# An antibody Fv against the small subunit of molybdopterin converting factor

Our starting design was an antibody Fv, modelled with its heavy and light chains gathered around the tail of the target, the small subunit of molybdopterin converting factor from Archaeoglobales. Every structure and outcome here was computed rather than measured, so experiments might tell a different story.

The target: MRCTLELFATLREKYRVKKLDVEFEGDLHDFFVSASRILGEEFLNDVYSNFEERIFRDDRLITVNGRNLKDIKGIPQLKDGDLIAVFPPVAGG

The starting Fv: VH: QVQLVQSGSEVKKPGASVKVSCKASGYTSTSTLISWVRQAPGQGLEWMGWIIPESGVTKYGNNLQGRVTVTTDTSTATAYMEVRSLTSDDTAVYYCARTPLEYDYNDSKVWGQGTLVTVSS VL: DVVMTQSPLSLPVTLGQPASISCRSSQSVESKQGGKVLNWFQQRPGQSPRRLIYKASNRASGVPDRFSGSGSGTTFTLKISRVEAEDVGIYYCMQYLSDPYTFGQGTKVEIK

Here is the predicted structure of the unmutated complex.
């Protein structure tokens, strides 16, 4: 399965990547693990607050095909060509 | 410096829709977020939603119950906010605001001048 | 929804004296990483709102150092060390951790 990772703002600068195609098998966790093998393990600290328990950071916007991960019931169902975006902390207010 | 100029005031009847524009002028070199906030006469502030123009990603307030659509036209540096099925409770000044995407920049939250929308029968 | 409760709602102050505004949230506005996801805004009469404080304690660019913010968890405070005439207006706290983002009801600061 192949999905695209898109990074925004300072994450683009940190990893020198705007978009990255990621080959993986499994769910969103496996996607981020596979992406970290390309970007470096530090990337997992930008996504997870607790990697072992698979708890995502709540100070970040993470979207699947433009939908906020917080608004998706259960584990998101990924398919080929899905777009996963990771943002730094968003200045909403 | 970025400036936001909003469209002029509007008077609408109940059941109609309104679309407010918010045009950014000046240099914008960073990823940004455009927020919409309204304020009924003599009342406090109510968050309506935001859009990230570069991605098209949006977020809306639950208290607006799906009646609001926020869009952008990046070619004209203009954001739009539409409220459908207007009632008198939607009478308010509507503000757009622009921030950098991240808080790490001490760069300004910039506000538009506000657009008064009056809904009356 | 997270309810933001401000106290007092009306705050008459004497010029040159300190002012203090409280904001309480119905649930924590701290992220799992410990960030305090709370802002303070000022709205002068007839003007658009202006951000004063972000992330509970950081002054926005151009905000005088007489403004300071503090707090954690569910309780936050905005202080003005010496009130000036230009500080008249309504002050709002806002949380942006949970959807929908919510404001406090506002605190009207006026010179007595």
């Amino acid at each position: 399965m192949r999905c695209t990772l898109e990074l925004f703002a300072t994450l683009r600068e940190k990893y020198r990547v705007k978009k990255l195609d990621v080959e993986f098998e499994g769910d969103l966790h496996d996607f981020f693990v596979s992406a970290s093998r390309i970007l470096g393990e530090e990337f997992l600290n930008d996504v997870y607050s607790n990697f072992e328990e698979r708890i995502f950071r709540d100070d970040r916007l993470i979207t699947v095909n433009g939908r906020n991960l917080k608004d998706i019931k259960g584990i998101p169902q990924l398919k080929d060509g899905d777009l996963i975006a990771v943002f730094p902390p968003v200045a909403g207010g | 410096q970025v400036q936001l100029v909003q469209s002029g005031s509007e008077v609408k009847k109940p059941g109609a829709s309104v679309k407010v524009s918010c045009k950014a002028s000046g240099y914008t070199s960073t990823s940004t977020l455009i927020s919409w906030v309204r304020q009924a006469p003599g009342q406090g502030l109510e968050w309506m939603g935001w859009i990230i123009p570069e991605s098209g990603v949006t977020k809306y307030g639950n208290n607006l119950q799906g009646r609001v659509t926020v869009t952008t036209d990046t070619s004209t540096a203009t954001a739009y906010m539409e409220v459908r099925s207007l009632t008198s409770d939607d009478t308010a000044v509507y503000y757009c605001a622009r921030t950098p995407l991240e808080y790490d920049y001490n760069d300004s939250k910039v506000w538009g001048q506000g657009t008064l929308v009056t809904v009356s029968s | 929804d997270v309810v933001m409760t401000q106290s007092p709602l009306s705050l008459p102050v004497t010029l040159g004296q300190p002012a203090s505004i409280s904001c309480r949230s119905s649930q924590s506005v701290e992220s799992k990483q410990g960030g305090k996801v709370l802002n303070w805004f000022q709205q002068r009469p007839g003007q658009s709102p202006r951000r004063l404080i972000y992330k509970a304690s950081n002054r926005a660019s151009g905000v005088p150092d007489r403004f300071s913010g503090s707090g954690s968890g569910t309780t936050f405070t905005l202080k003005i060390s010496r009130v000036e005439a230009e500080d008249v207006g309504i002050y709002y706290c806002m949380q942006y951790l949970s959807d929908p983002y919510t404001f406090g009801q506002g605190t009207k600061v006026e010179i007595k």

Binder residues carry H: or L: and are numbered sequentially along each chain; residues without a prefix are the target's. CDR-H3 and the light chain held the C-terminal tail, Val90 to Gly93. CDR-H2 lay against Phe8, Arg12 and Phe87, while CDR-L1 reached the loop from Arg57 to Asp59. Each step was compared with the baseline, the best design up to that point.

## The heavy-chain loops

We began with H:Ile52Met, and the predicted hold on the target loosened sharply. The isoleucine had rested on Phe87, whereas the variant could not be placed reliably. Perhaps a compact, branched side chain suited that ring better than a long, flexible one.

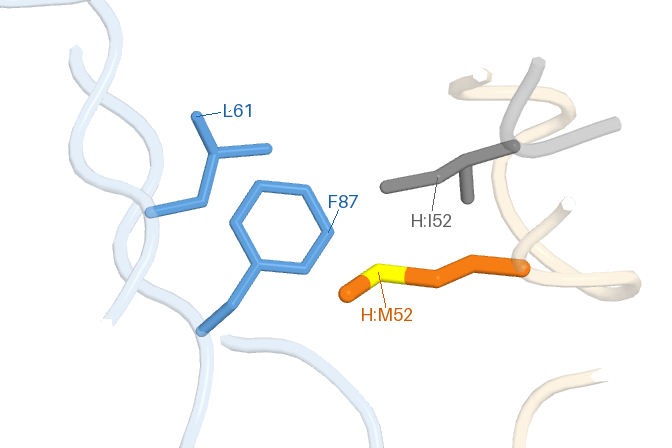
H:Ile52Met near Leu61 and Phe87, with the old side chain gray, the new one orange and target residues blue. Here and below, any dashes link polar atoms that lie close in one sampled model; some don't hold up in repeat predictions, and the text doesn't count them.

Next, H:Glu54Trp with L:Lys32Asn made a far poorer predicted binder. The glutamate had touched Phe8 and formed a salt bridge with Arg12, and the lysine had lain against Asp58. Each swap removed a charge complementary to the target, but with no dependable pose we could not apportion the blame.

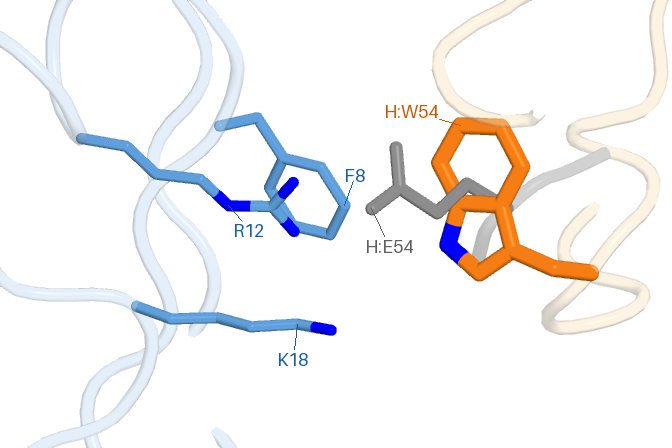
H:Glu54Trp laid onto the earlier pose, beside Phe8, Arg12 and Lys18.

Once H:Glu102Pro was made, the modelled interaction was badly undermined. The glutamate had contacted Ala9, Thr10 and Pro88, hydrogen bonding to the side chain and backbone of Thr10. The variant's placement was uncertain, but proline cannot reproduce that bonding and may also have constrained CDR-H3.

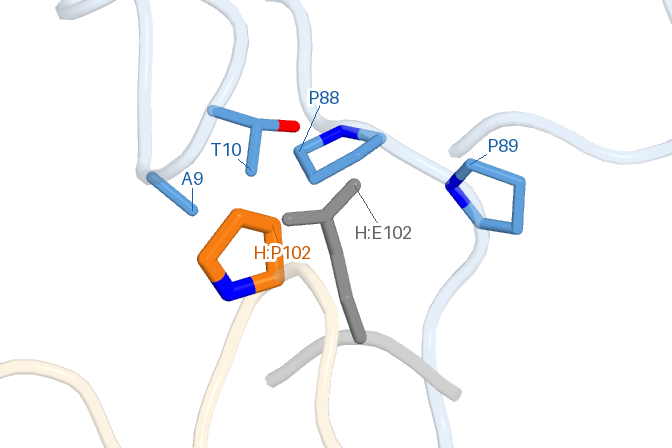
H:Glu102Pro laid onto the earlier pose, beside Ala9, Thr10, Pro88 and Pro89.

With H:Ser55Asp and H:Tyr103Phe, the predicted complex weakened greatly, and no trustworthy pose emerged. The serine had touched Phe8; the tyrosine had covered Val90 and Ala91 and hydrogen bonded to the Gly92 backbone. Either a charge beside the ring or the missing hydroxyl could have mattered.

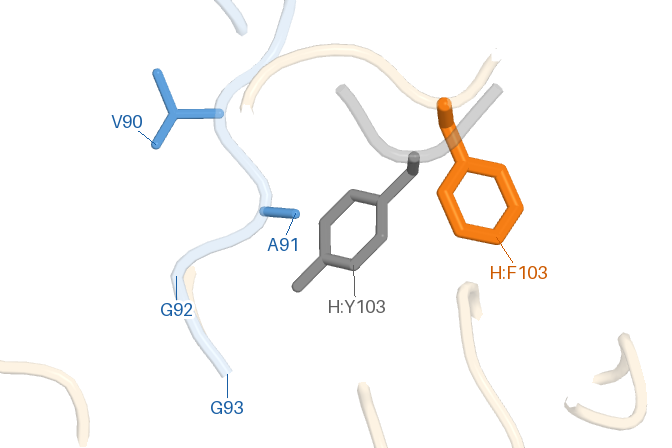
H:Tyr103Phe laid onto the earlier pose, along Val90 to Gly93.

The H:Tyr103Glu variant was the stronger predicted binder and became the baseline. Giving up the tyrosine's bond to Gly92, the glutamate lay against Pro89 and Ala91 and made a backbone-to-backbone hydrogen bond with Pro89. L:Tyr96 also gained contact with Gly92, suggesting that the tail had settled differently.

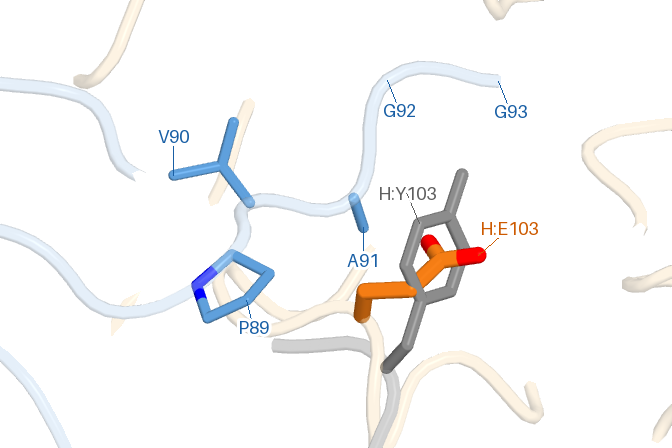
H:Tyr103Glu alongside Pro89 to Gly93.

## The acidic loop and its neighbours

With L:Gln33Glu and L:Gly35Arg present, the predicted hold tightened, and both were carried forward. The glutamine had touched only Asp59. The glutamate spread across Ser49 and Arg57 to Asp59, hydrogen bonding to the backbone of both aspartates despite the like charge on Asp59. Where glycine had made no lasting contact, arginine reached Pro89 and formed a salt bridge with Asp59, perhaps offsetting that repulsion.

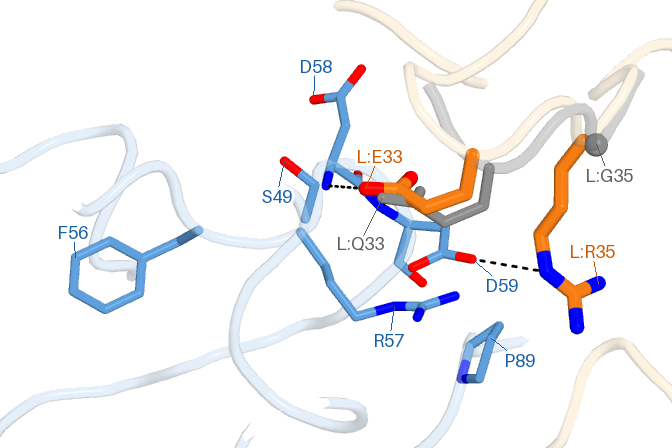
L:Gln33Glu and L:Gly35Arg near Ser49, Phe56 to Asp59 and Pro89, with the old binder laid onto the new pose.

Relative to this baseline, H:Glu103Val with L:Arg35Lys gave a much poorer predicted binder. Valine kept the glutamate's contacts. Lysine, though still positive, lost Asp59 and Pro89 and sat near the like-charged Arg60. That looked unfavourable, but the valine could not be cleared of blame.

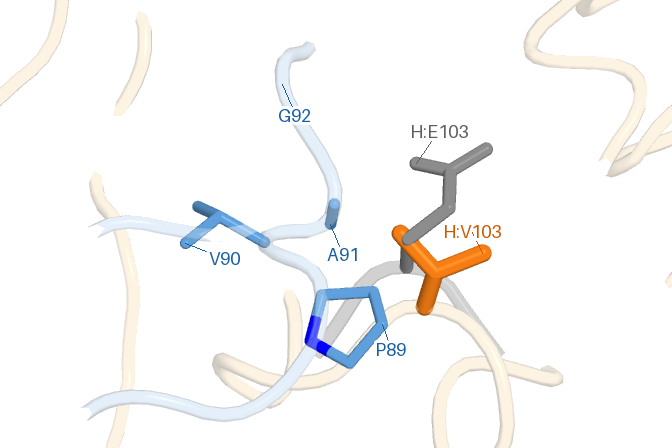
H:Glu103Val alongside Pro89 to Gly92.

Once H:Glu54Leu and L:Arg35Ile were made, the computed interaction was severely undermined. Leucine made no lasting contact, isoleucine only grazed Asp59, and L:Glu33 lost part of its grip on the loop. The salt bridges to Arg12 and Asp59 vanished together, so their costs could not be separated.

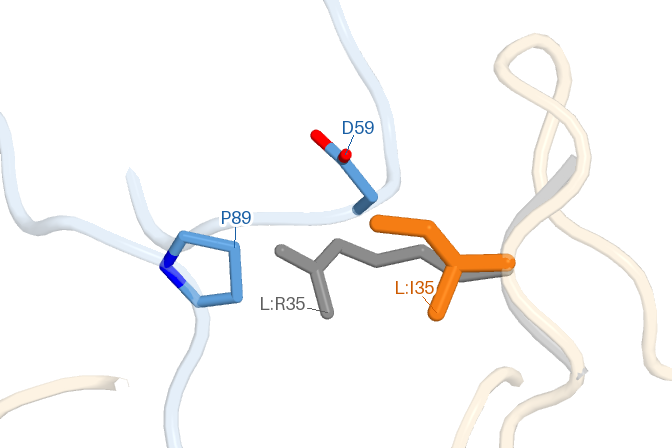
L:Arg35Ile near Asp59 and Pro89.

Owing to L:Arg35Glu and L:Tyr101Trp, the modelled complex weakened markedly. The new glutamate hardly reached Asp59, as might be expected of two acids. Tryptophan still touched Gly92, but H:Leu101 lost its backbone bond to Ala91 and H:Glu102 its bond to the Thr10 side chain, hinting at a wider disturbance.

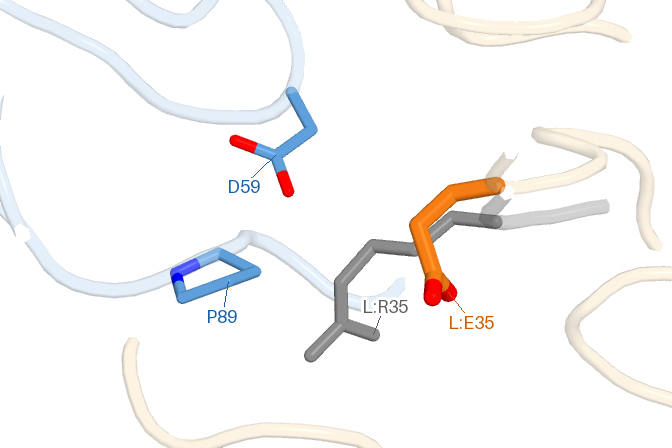
L:Arg35Glu near Asp59 and Pro89.

The variant with L:Arg35Leu and L:Tyr101Glu was by far the weaker predicted binder. Leucine touched Asp59 without pairing with its charge, and lost Pro89. Glutamate traded the ring's contact with Gly92 for a hydrogen bond to the Gly93 backbone. A new salt bridge from L:Glu33 to Arg57 evidently did not compensate.

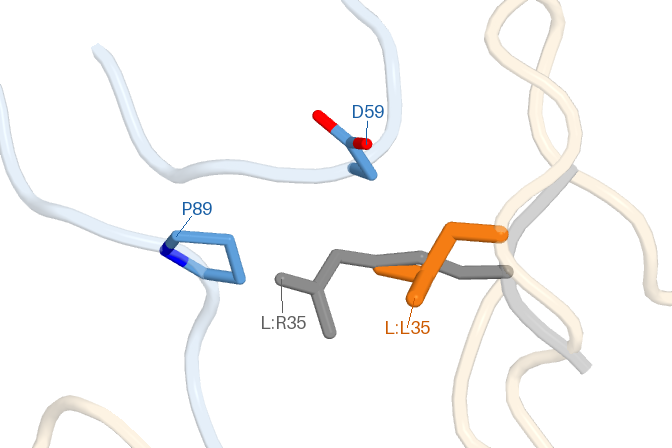
L:Arg35Leu near Asp59 and Pro89.

## Around the C-terminal tail

With H:Glu54Leu and H:Thr99Val present, the predicted hold loosened drastically. Valine contacted Gly93 where threonine had grazed Ala91, while leucine merely brushed Phe8 and could not pair with Arg12. Every variant lacking H:Glu54 had fared badly, which suggested that its salt bridge mattered, though each carried a second swap.

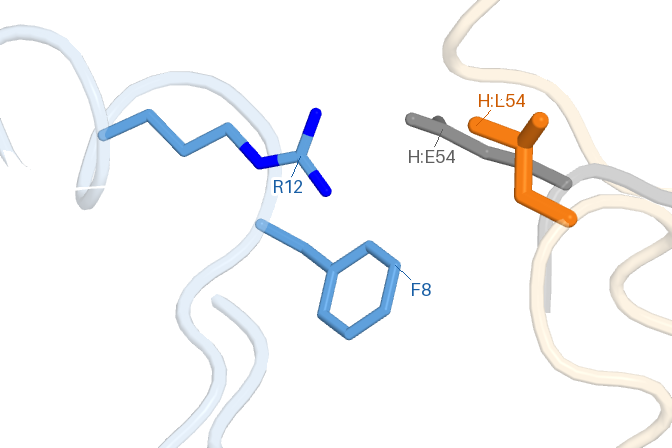
H:Glu54Leu near Phe8 and Arg12.

On its own, H:Glu103Leu made a far poorer predicted binder. Leucine kept the backbone bond to Pro89 and even added contact with Val90, so the local contacts did not explain the result. Farther away, L:Glu33 lost its bond to Asp58 and L:Arg35 came near the like-charged Arg57, so the effect may have been indirect.

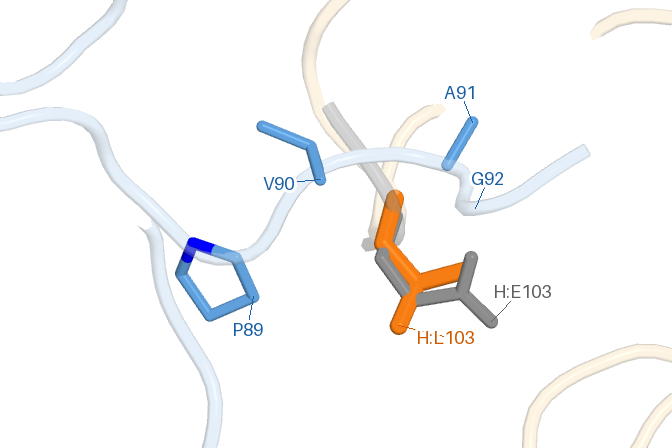
H:Glu103Leu alongside Pro89 to Gly92.

Once H:Ser35Leu and L:Val37Phe were made, the predicted interaction was strengthened, and this became the baseline. Serine had skimmed Gly92, and leucine skimmed Ala91 to Gly93. Phenylalanine reached Asp59, where valine had made no steady contact. H:Leu33 gained Gly92 and L:Glu33 bonded to Ser49. L:Arg35 lost its salt bridge, so that bridge was apparently dispensable here.

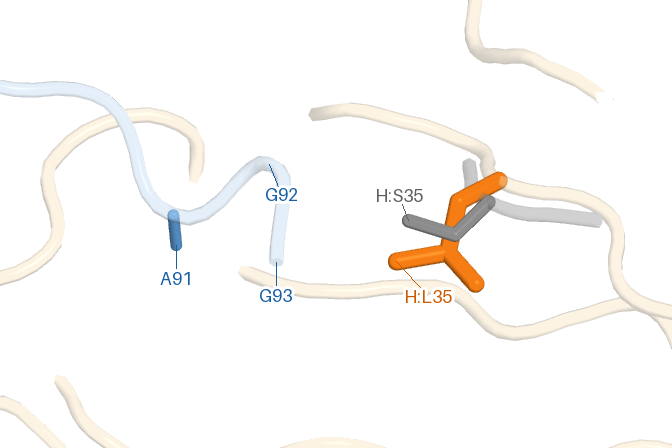
H:Ser35Leu beside Ala91, Gly92 and Gly93.

Owing to L:Phe37Ala, the modelled complex weakened. Alanine fell short of Asp59, and H:Leu33 and H:Trp50 lost Gly92. This single swap suggested that the ring's bulk contributed, possibly by steadying the interface as far as the tail.

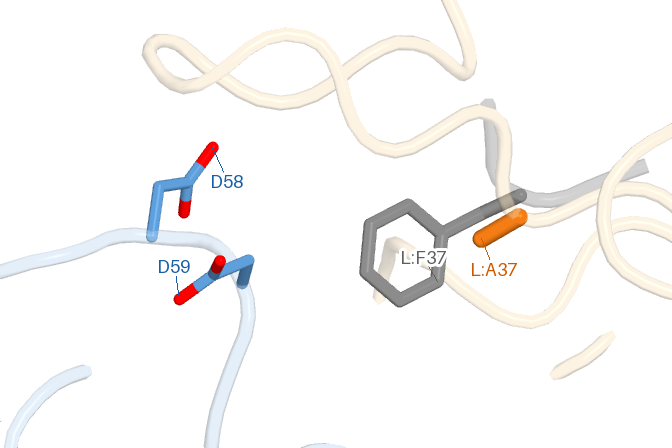
L:Phe37Ala near Asp58 and Asp59.

## The edges of the site

The variant with H:Glu102Asp and L:Lys32Ser was the weaker predicted binder. The shorter aspartate kept Pro88 and the bond to the Thr10 side chain, but lost the bond to its backbone. Serine hydrogen bonded to Asp58 but gave up the lysine's contact with Ile55. Reduced reach at either position could have been responsible.

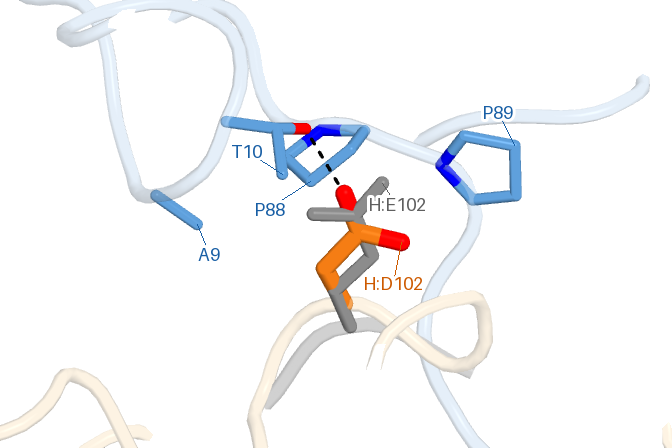
H:Glu102Asp near Ala9, Thr10, Pro88 and Pro89.

## What the target wants

The best design carried H:Ser35Leu, H:Tyr103Glu, L:Gln33Glu, L:Gly35Arg and L:Val37Phe. It had a confidently modelled interface and was predicted to bind far better than the start.

Its sequence: VH: QVQLVQSGSEVKKPGASVKVSCKASGYTSTSTLILWVRQAPGQGLEWMGWIIPESGVTKYGNNLQGRVTVTTDTSTATAYMEVRSLTSDDTAVYYCARTPLEEDYNDSKVWGQGTLVTVSS VL: DVVMTQSPLSLPVTLGQPASISCRSSQSVESKEGRKFLNWFQQRPGQSPRRLIYKASNRASGVPDRFSGSGSGTTFTLKISRVEAEDVGIYYCMQYLSDPYTFGQGTKVEIK

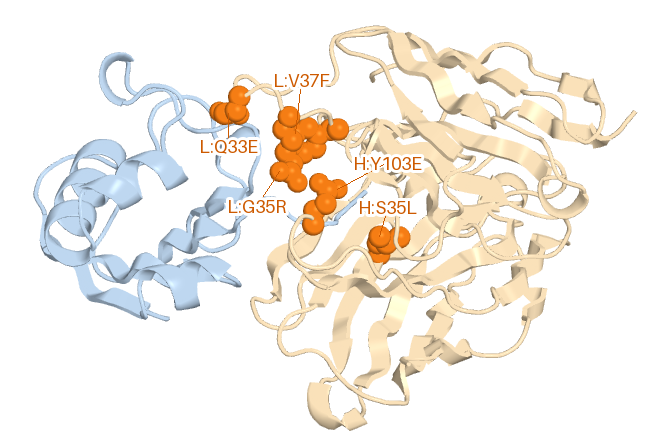
The whole final complex, with the target pale blue, the binder pale orange and side chains that differ from the start as orange spheres.

The predictions favoured holding the tail by its backbone, through H:Glu103 to Pro89, H:Leu101 to Ala91, and H:Lys109 and L:Asn39 to Gly93, with H:Leu33, H:Trp50 and L:Tyr101 packed around it. Beside the tail, they favoured branched H:Ile52 on Phe87, acidic H:Glu54 facing Arg12, and H:Glu102 with the length to reach the Thr10 backbone. At the acidic loop, they favoured long side chains in L:Lys32 and L:Arg35, a hydrogen-bond acceptor in L:Glu33, and a bulky ring in L:Phe37, although several of these preferences rested on paired swaps.

The models argued against methionine at H:52, proline at H:102, greasy replacements for H:Glu103 and trimming L:Phe37. Less certainly, they also discouraged giving up H:Glu54, L:Arg35 or L:Tyr101.